The binder covers a mixed surface on a thioredoxin-like fold domain-containing protein from Rhodobacterales: a helix bearing both greasy and acidic side chains, the loops beside it, and a hydrophobic patch reaching onto a second helix. The binder is an antibody Fv with a heavy and a light chain. All structures and outcomes here are computed predictions, and none has been checked by experiment.

Target sequence: MRILLKSLTFFTLALFLSSNFLNAADKFNLIYVEQQGCIYCEIWDEELSAIYPKTDEGNFAPLVRVDISEYEEKIEFVNPVVFTPTFILTKNLREIARIEGYIGDDLFWGMLEVVLKRETNFDEDLIKVNE

Starting design: VH: DVQLQESGPSLVKPSQTLSLTCSVTGDSKKVTGASWIRKFPGNRLEYMGYVLRSGKTYYNPSLKSRISITRDTSKNQYYLDLNSVTTEDTATYYCANPFFEYWGQGTLVTVSA VL: DIVLTQSPATLSVTPGNSVSLSCRASQSVNKFLHWYQQKSHESPRLLIKYATILESGIPSRFRGRGRGTRFRLSINSVETEDFGMYFCQQMANNTITFGGGTKLEIK

Backbone model:
């Protein structure tokens, strides 16, 4: 019975697992920072806004729209947003990655997949994303 | 596989309206709008504006009093109208998708009496 | 308006040598700068997007650098097919503009 050695590692693992379990209900969002008159915001809206919520990526990280002139006090950005569109991947309302600008759907989806794979468990749970 | 092609007159008289058509063939659903760009003698490029399939437009402020860009989504065609042309509007006119990944071959339009 | 100034206006080079073309923006465009090649009697061809990302099908001898207001296009070991016009274009926020171009010609 390895209880004593494992009980110390269980306390550190329990604290680690409790921290991970508190993060097990992690909420991911894609914050779409836009402004009126933004040419490439209008093009993204035309091309992808109706599609995004129907994708695995969109179900995993639902879109939240924010005007660049209006701060969301609950969202922690790493740096100020100075261009639109800018897409901020958040975990529990904290920025973990960003995609600045939009120059076509192939680049958008490619960059989004890179940040999701690198920063989240999205790639490991693709089948489970649909519920 | 997307192809764009410009069509219209090669000669227009001063004060008339220059009207061009951009026809999209192939995988036309990948083309969500059209931009118009012109190249002057001397190799200067000027972005003129766009129209999206929704009908939303953007016009270069330098042209906004004279330009209209429209579309017919059922024909996969996009149209440029430039009013009150002068000889300074002589250029090769290109259409492209909004991100400039696909370009037409261009059409030379000469404005001359 | 954002003005893009390309230099030099003309660049003469012997094939096999390397060159660097400059594009300077009057205000920051971050990384939203793109490069095009246009050969005689052809349409413009996208080379580099987002200042540094090589478009599919473009030879690896082309390389883009820069951010903010200063950008460069490098061509290592220029080939005879590379001669022609090169344009930078910015797509930051509310404007789309082109630079005046650099003509790359045989020395």
């Amino acid at each position: 019975m390895r209880i004593l050695l494992k009980s110390l590692t269980f306390f550190t693992l329990a604290l680690f697992l409790s921290s991970n379990f508190l993060n097990a209900a992690d909420k991911f969002n894609l914050i779409y920072v836009e402004q009126q008159g933004c040419i490439y915001c209008e093009i993204w809206d035309e091309e992808l806004s109706a599609i995004y919520p129907k994708t695995d990526e969109g179900n995993f990280a639902p879109l939240v729209r924010v005007d660049i002139s209006e701060y969301e006090e609950k969202i922690e950005f790493v740096n100020p947003v100075v261009f639109t569109p800018t897409f901020i991947l958040t975990k529990n309302l904290r920025e973990i990655a960003r995609i600045e600008g939009y120059i076509g759907d192939d680049l958008f989806w490619g960059m989004l997949e890179v940040v999701l794979k690198r920063e989240t468990n999205f790639d490991e749970d693709l089948i489970k994303v649909n519920e | 596989d997307v192809q764009l092609q410009e069509s219209g007159p090669s000669l227009v008289k001063p004060s008339q309206t220059l009207s061009l058509t951009c026809s999209v063939t192939g995988d036309s659903k990948k083309v969500t709008g059209a931009s118009w760009i012109r190249k002057f003698p001397g190799n200067r490029l000027e972005y003129m504006g766009y129209v999206l399939r929704s009908g939303k437009t953007y016009y270069n402020p330098s042209l906004k009093s004279r330009i209209s860009i429209t579309r017919d989504t059922s024909k996969n065609q996009y149209y440029l109208d430039l009013n009150s042309v002068t000889t300074e509007d002589t250029a090769t006119y290109y259409c492209a998708n909004p991100f400039f990944e696909y370009w037409g071959q261009g059409t030379l339009v000469t404005v001359s009496a | 308006d954002i003005v893009l100034t390309q230099s030099p206006a003309t660049l003469s080079v012997t094939p096999g040598n390397s060159v660097s073309l400059s594009c300077r923006a009057s205000q920051s465009v971050n990384k939203f700068l793109h490069w095009y090649q246009q050969k005689s009697h052809e349409s413009p061809r996208l080379l580099i997007k987002y200042a540094t990302i090589l478009e599919s099908g473009i030879p690896s001898r082309f390389r883009g650098r820069g951010r903010g207001t200063r950008f460069r296009l490098s061509i290592n070991s220029v080939e005879t097919e590379d001669f022609g016009m090169y344009f930078c274009q910015q797509m930051a926020n509310n404007t789309i503009t082109f630079g005046g171009g650099t003509k790359l010609e045989i020395k």

Numbering runs sequentially along each chain, without an antibody numbering scheme. Binder residues are marked heavy or light, and unmarked residues belong to the target. Each round modifies the running best, initially the starting design, and is compared with it.

Round 1. Light F32, in CDR-L1, lies against F83, E100 and G101. How does light F32→E stack up against the running best on binding?

Prediction: Ahead of it, so the substitution is carried forward. The glutamate keeps only the F83 contact. Light N94 comes to rest on G37, while heavy K56 stops packing against E42. These changes do not readily explain the gain.

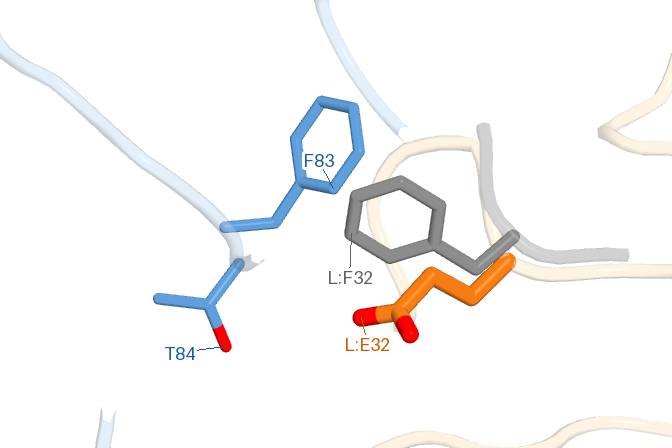
Light F32→E near target F83 and T84, with the old binder laid onto the new pose, the old side chain gray, the new one orange and target residues blue. The close-ups each come from a single predicted structure, whose polar contacts are dashed; a bond that most other predictions lack is treated as absent in the text.

Round 2. In CDR-L3, light N94 rests on G37 and light T95 grazes I39. How is binding affected by light N94→Y together with light T95→R?

Prediction: Negatively, and by a wide margin. No reliable bound arrangement emerges. Two larger side chains may crowd the target loop, though neither can be blamed individually.

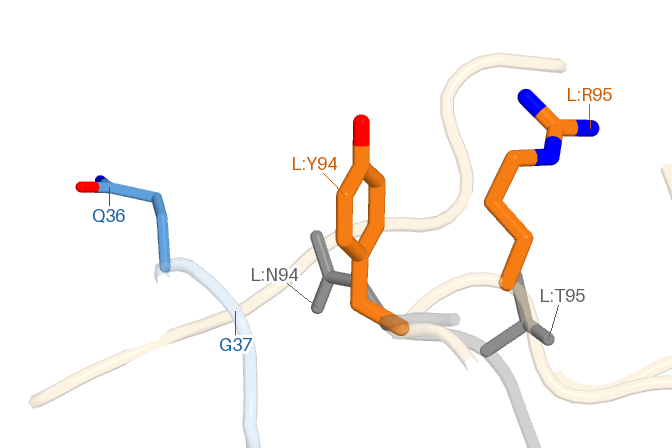
Light N94→Y and light T95→R with target Q36 and G37.

Round 3. How does light N94→S, at that same contact with G37, alter the way the binder recognises the target?

Prediction: Recognition worsens, and the binder's placement is uncertain. Serine is small and polar, so excess bulk cannot be the problem here. Asparagine's reach and amide group may be what suit this loop.

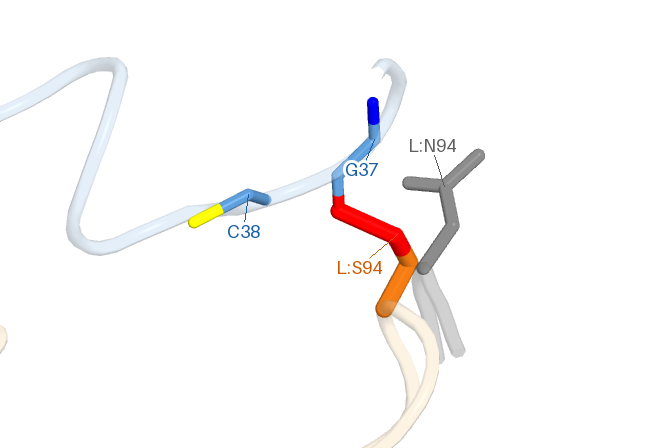
Light N94→S with target G37 and C38.

Round 4. Heavy T32, in CDR-H1, touches and hydrogen-bonds to E47, while heavy R53, in CDR-H2, brushes E46. In which direction, if any, does binding move with heavy T32→I and heavy R53→K?

Prediction: Downward, with no dependable model of the complex. Isoleucine lacks the hydroxyl that can bond to E47, whereas lysine preserves the positive charge. The lost hydroxyl is a plausible cause, but the pair does not isolate it.

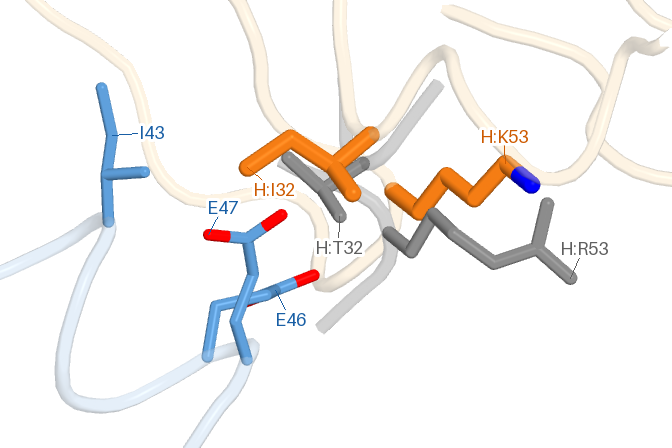
Heavy T32→I and heavy R53→K with target I43, E46 and E47.

Round 5. Light M91, in CDR-L3, sits against the ring of Y40. Does light M91→I give a better binder, a worse binder or an equivalent one?

Prediction: Equivalent, so the running best stands. Isoleucine still meets Y40, although a salt bridge between light K31 and E100 disappears. Either hydrophobic side chain seems able to cover the ring.

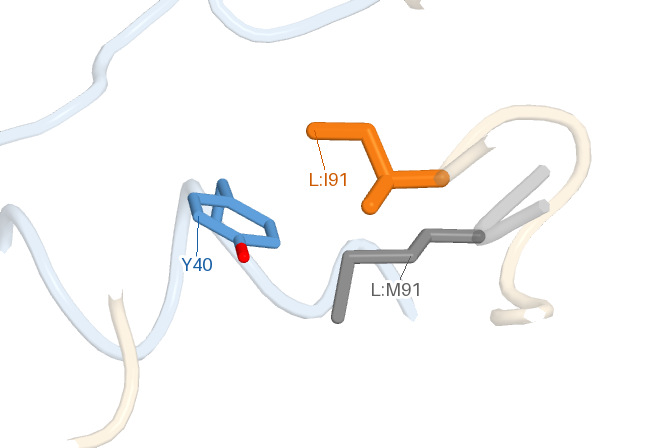
Light M91→I with target Y40.

Round 6. Heavy T32 is still the hydrogen-bond partner of E47. What binding outcome is expected for heavy T32→S?

Prediction: Likely comparable to the running best, which is retained. Serine preserves both the contact and the bond, suggesting that the hydroxyl matters more than threonine's methyl group.

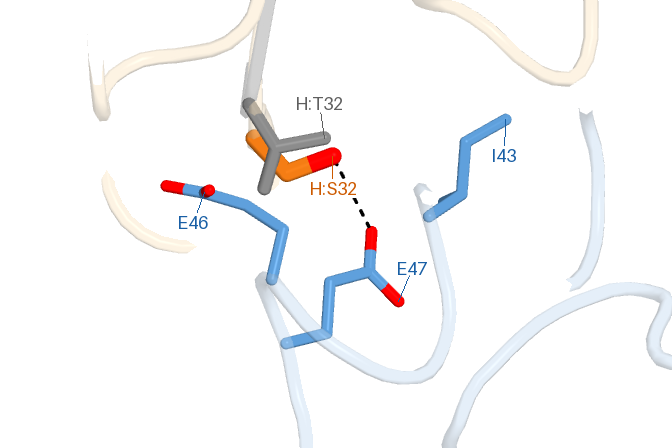
Heavy T32→S with target I43, E46 and E47.

Round 7. In CDR-H2, heavy Y50 leans on I39 and heavy R53 skims E46. How does heavy Y50→K with heavy R53→T stack up against the running best?

Prediction: Far behind it, and the complex cannot be modelled with confidence. The pair puts a charge beside hydrophobic I39 and removes one near acidic E46. Either could be costly.

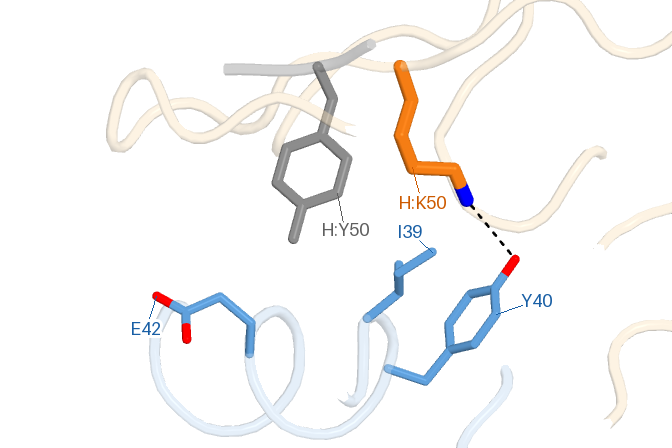
Heavy Y50→K with target I39, Y40 and E42.

Round 8. Heavy F99, in CDR-H3, contacts Y40, I43, Y102, I103 and G104, and light M91 contacts Y40. How is binding affected by heavy F99→H plus light M91→I?

Prediction: Very positively, and both substitutions are carried forward. Histidine gives up I43 and I103 but keeps the other contacts and hydrogen-bonds to E47. Light I91 stays on Y40. Further hydrogen bonds link the heavy P98 backbone to Y40, light N30 to E100, and the backbones of light N93 and I39, while light K49 leaves I103.

Since light M91→I alone was neutral, histidine is the likelier source of the gain. Its ring can both lie against aromatic neighbours and bond to a carboxylate.

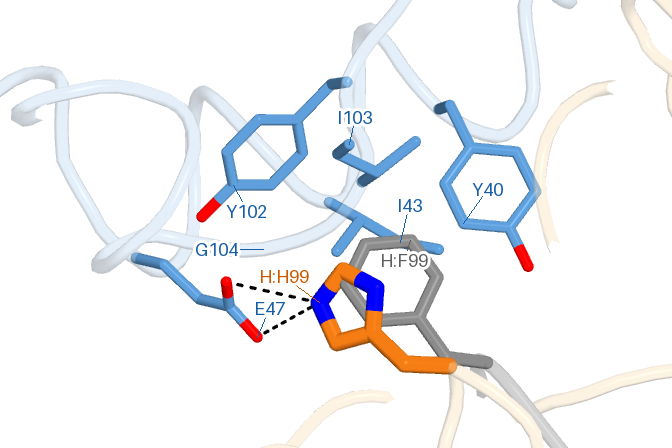
Heavy F99→H with target Y40, I43, E47, Y102, I103 and G104.

Round 9. Light K31, in CDR-L1, now makes only glancing contact with E100. How does light K31→Y alter recognition?

Prediction: Recognition is essentially unchanged, and the substitution is not kept. Tyrosine merely brushes F83 and E100, and light K49 returns to I103. This position seems too peripheral for the swap to matter.

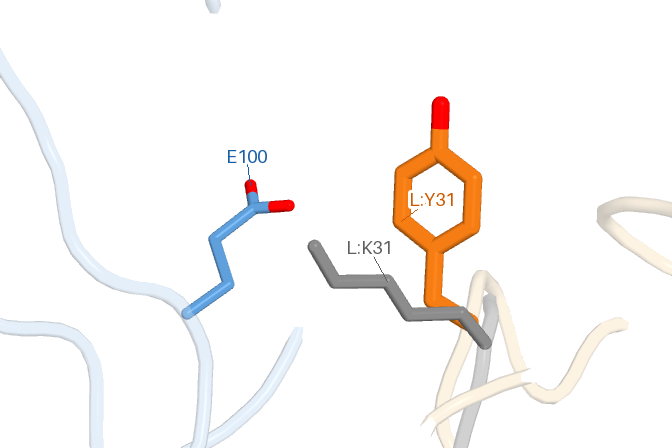
Light K31→Y with target E100.

Round 10. Heavy R53 lies just within reach of E46. Which way, if at all, does heavy R53→S move binding?

Prediction: Downward. The new residue gains a backbone hydrogen bond to E46, but light N30 loses its bond to E100 and light N93 its bond to the T84 backbone. Arginine may help through attraction to the acidic helix, even with little direct contact.

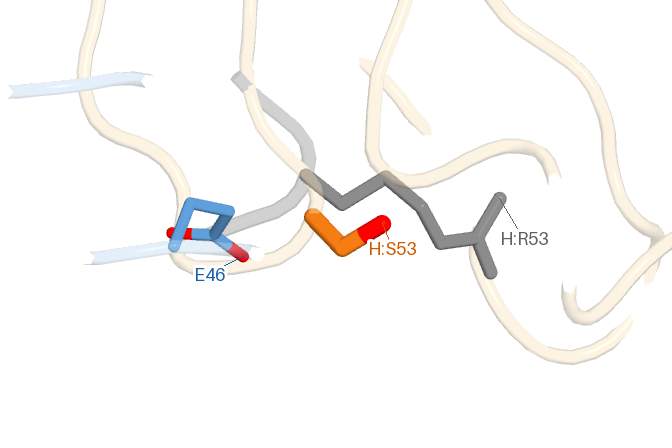
Heavy R53→S with target E46.

Round 11. Heavy Y50 still rests on I39. Does heavy Y50→N give a better, worse or equivalent binder?

Prediction: A much better binder, which becomes the running best. Asparagine only grazes I39 and I43, and most changes occur across the interface. Light Y50, in CDR-L2, trades its contact and backbone bond with Y102 for contact with M111 and a hydrogen bond to the E100 backbone. Light K49 regains I103, and light E32 leaves F83.

A smaller, neutral side chain may let the whole Fv settle differently. The lysine tried here in round 7 was long and charged, and came with another substitution.

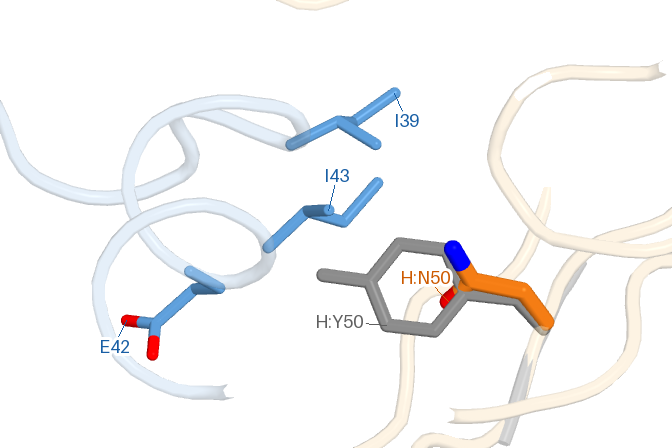
Heavy Y50→N with target I39, E42 and I43.

Round 12. Heavy Y58, in CDR-H2, covers I39, and light I53, in CDR-L2, meets L107. What outcome is expected for heavy Y58→K with light I53→M?

Prediction: Likely much impaired. Both contacts persist, and the lysine bonds to the G37 backbone. Heavy H99 adds I43 and I103, and light Y50 adds G101. However, the salt bridge from heavy K56 to E42 goes, as do the contacts of light Y50 with M111 and light N93 with F83. Lysine may cover I39 less well than a ring does, but the methionine could also contribute.

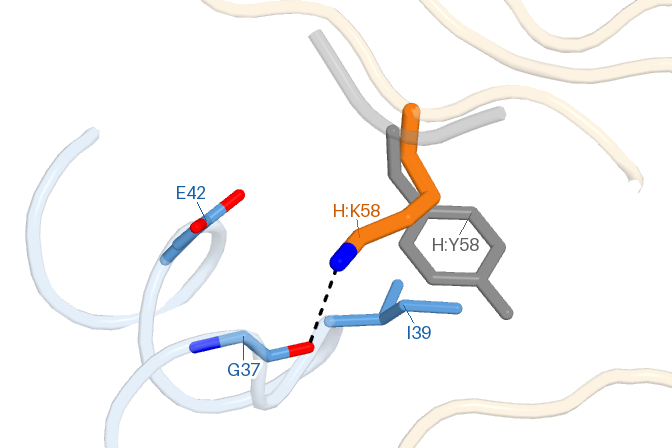
Heavy Y58→K with target G37, I39 and E42.

Round 13. Heavy F100, in CDR-H3, has only a faint contact with Y40. How does heavy F100→D stack up against the running best?

Prediction: Far behind it. Aspartate makes no lasting contact with the target, and neighbouring heavy H99 shifts from G104 towards I43. The phenylalanine may support the loop's shape, and an added negative charge may be unwelcome near an acidic target surface.

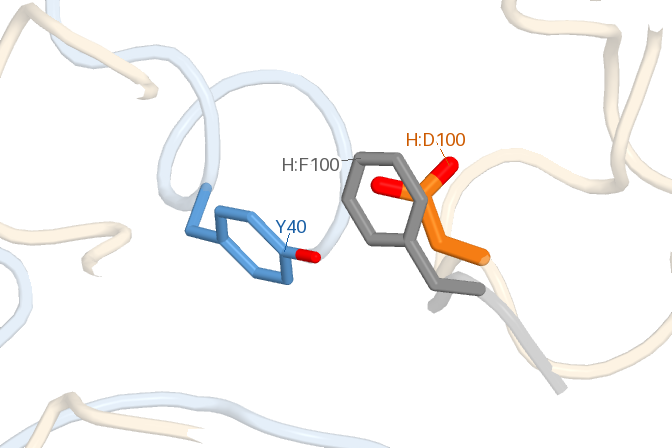
Heavy F100→D with target Y40.

Round 14. Light I91 lies against Y40. How is binding affected by light I91→L?

Prediction: It isn't, really, so isoleucine stays. Leucine keeps the Y40 contact, again suggesting that hydrophobic character counts for more here than exact shape.

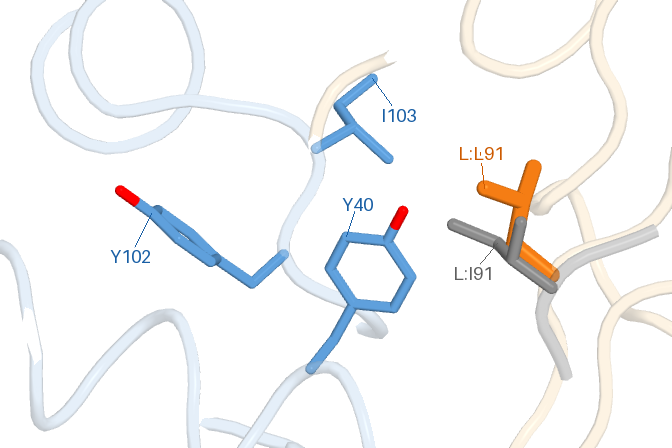
Light I91→L with target Y40, Y102 and I103.

Round 15. Heavy L52, in CDR-H2, nestles among E42, I43 and E46, while light S28, in CDR-L1, skims F83. How do heavy L52→H and light S28→F together alter recognition?

Prediction: Recognition worsens sharply, leaving no trustworthy placement for the binder. A rigid, polar ring may fit the helix less well than leucine, but the added bulk on the light chain could equally be responsible.

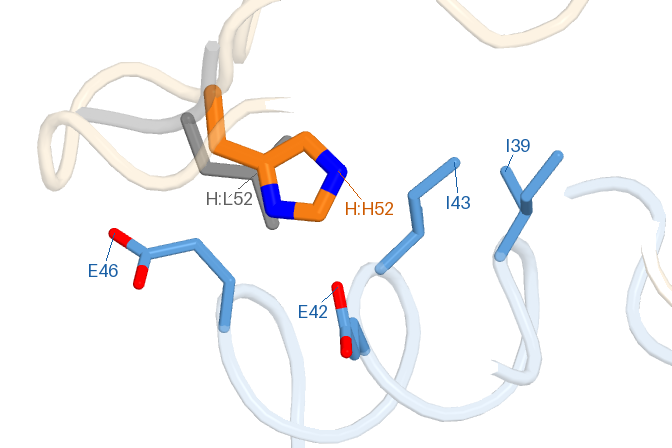
Heavy L52→H with target I39, E42, I43 and E46.

Round 16. Light S28 grazes F83, and nearby light N30 touches F83 and hydrogen-bonds to E100. In which direction, if any, does binding move with light S28→F and light N30→L?

Prediction: Steeply downward. The phenylalanine finds no stable partner, and the leucine touches F83 and E100 but cannot make the hydrogen bond. Light N94 loses its bond to Q35 and its contacts with Q35 and C38. New interactions of heavy H99 with I103, light R67 with E100 and light N93 with the T84 backbone apparently do not compensate. Light S28→F features in both this loss and the previous one, but is never tested alone.

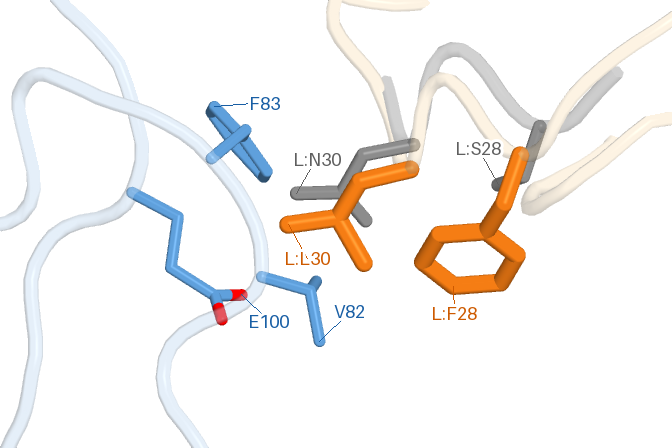
Light N30→L and light S28→F with target V82, F83 and E100.

Round 17. Light E32 now touches G101, and light I91 touches Y40. Do light E32→F and light I91→L give a better, worse or equivalent binder?

Prediction: Equivalent, so neither is kept. The restored ring reaches F83, E100 and G101, and leucine holds Y40. Heavy H99 gains I103, light R67 forms a salt bridge with E100, and light N93 bonds to the T84 backbone. Meanwhile light H34 loses I103 and light N94 loses Q35. As the leucine alone was neutral, the early advantage of glutamate seems to depend on its surroundings.

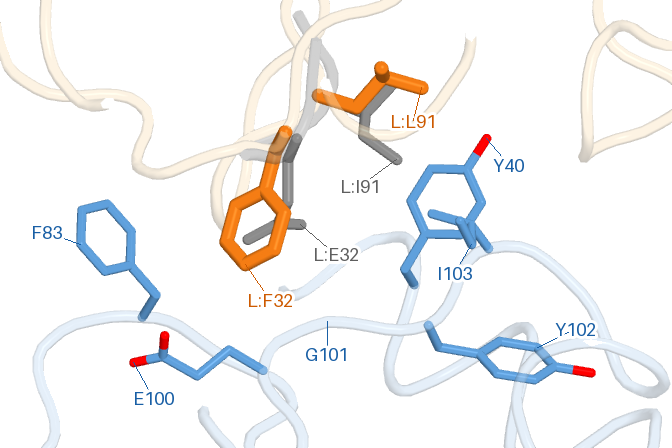
Light E32→F and light I91→L with target Y40, F83, E100, G101, Y102 and I103.

The best design overall is the one from round 11, carrying heavy Y50→N, heavy F99→H, light F32→E and light M91→I. It is predicted to bind far better than the starting design, and its interface is modelled with confidence.

Final design: VH: DVQLQESGPSLVKPSQTLSLTCSVTGDSKKVTGASWIRKFPGNRLEYMGNVLRSGKTYYNPSLKSRISITRDTSKNQYYLDLNSVTTEDTATYYCANPHFEYWGQGTLVTVSA VL: DIVLTQSPATLSVTPGNSVSLSCRASQSVNKELHWYQQKSHESPRLLIKYATILESGIPSRFRGRGRGTRFRLSINSVETEDFGMYFCQQIANNTITFGGGTKLEIK

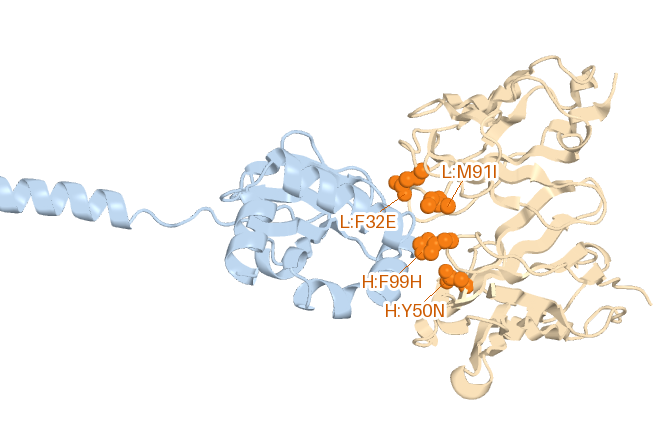
The final complex, with the target pale blue, the binder pale orange and side chains that differ from the start as orange spheres.

On the acidic helix, the predictions favor polar partners set among hydrophobic contacts. Histidine at heavy 99 bonds to E47 while lying against Y40 and Y102, and a hydroxyl at heavy 32 also serves E47. Small, neutral asparagine is preferred to tyrosine at heavy 50, and arginine to serine at heavy 53. In the final model, heavy S54 and heavy K56 engage E46 and E42, while heavy L52 and heavy Y58 cover I43 and I39.

On the light chain, the predictions favor asparagine at light 94 beside Q35 to C38, and accept methionine, isoleucine or leucine at light 91 against Y40. Light N30 bonds to E100, and light Y50 and light I53 cover the patch of I103, L107 and M111. Light 31 tolerates tyrosine, and light 32 ultimately accepts glutamate or phenylalanine.

The clearest things to avoid are aspartate at heavy 100 and serine at light 94 or heavy 53. Paired substitutions also argue, less directly, against extra bulk at light 28, 94 and 95, lysine beside I39, and hydrophobic replacements for the partners of E47 and E100.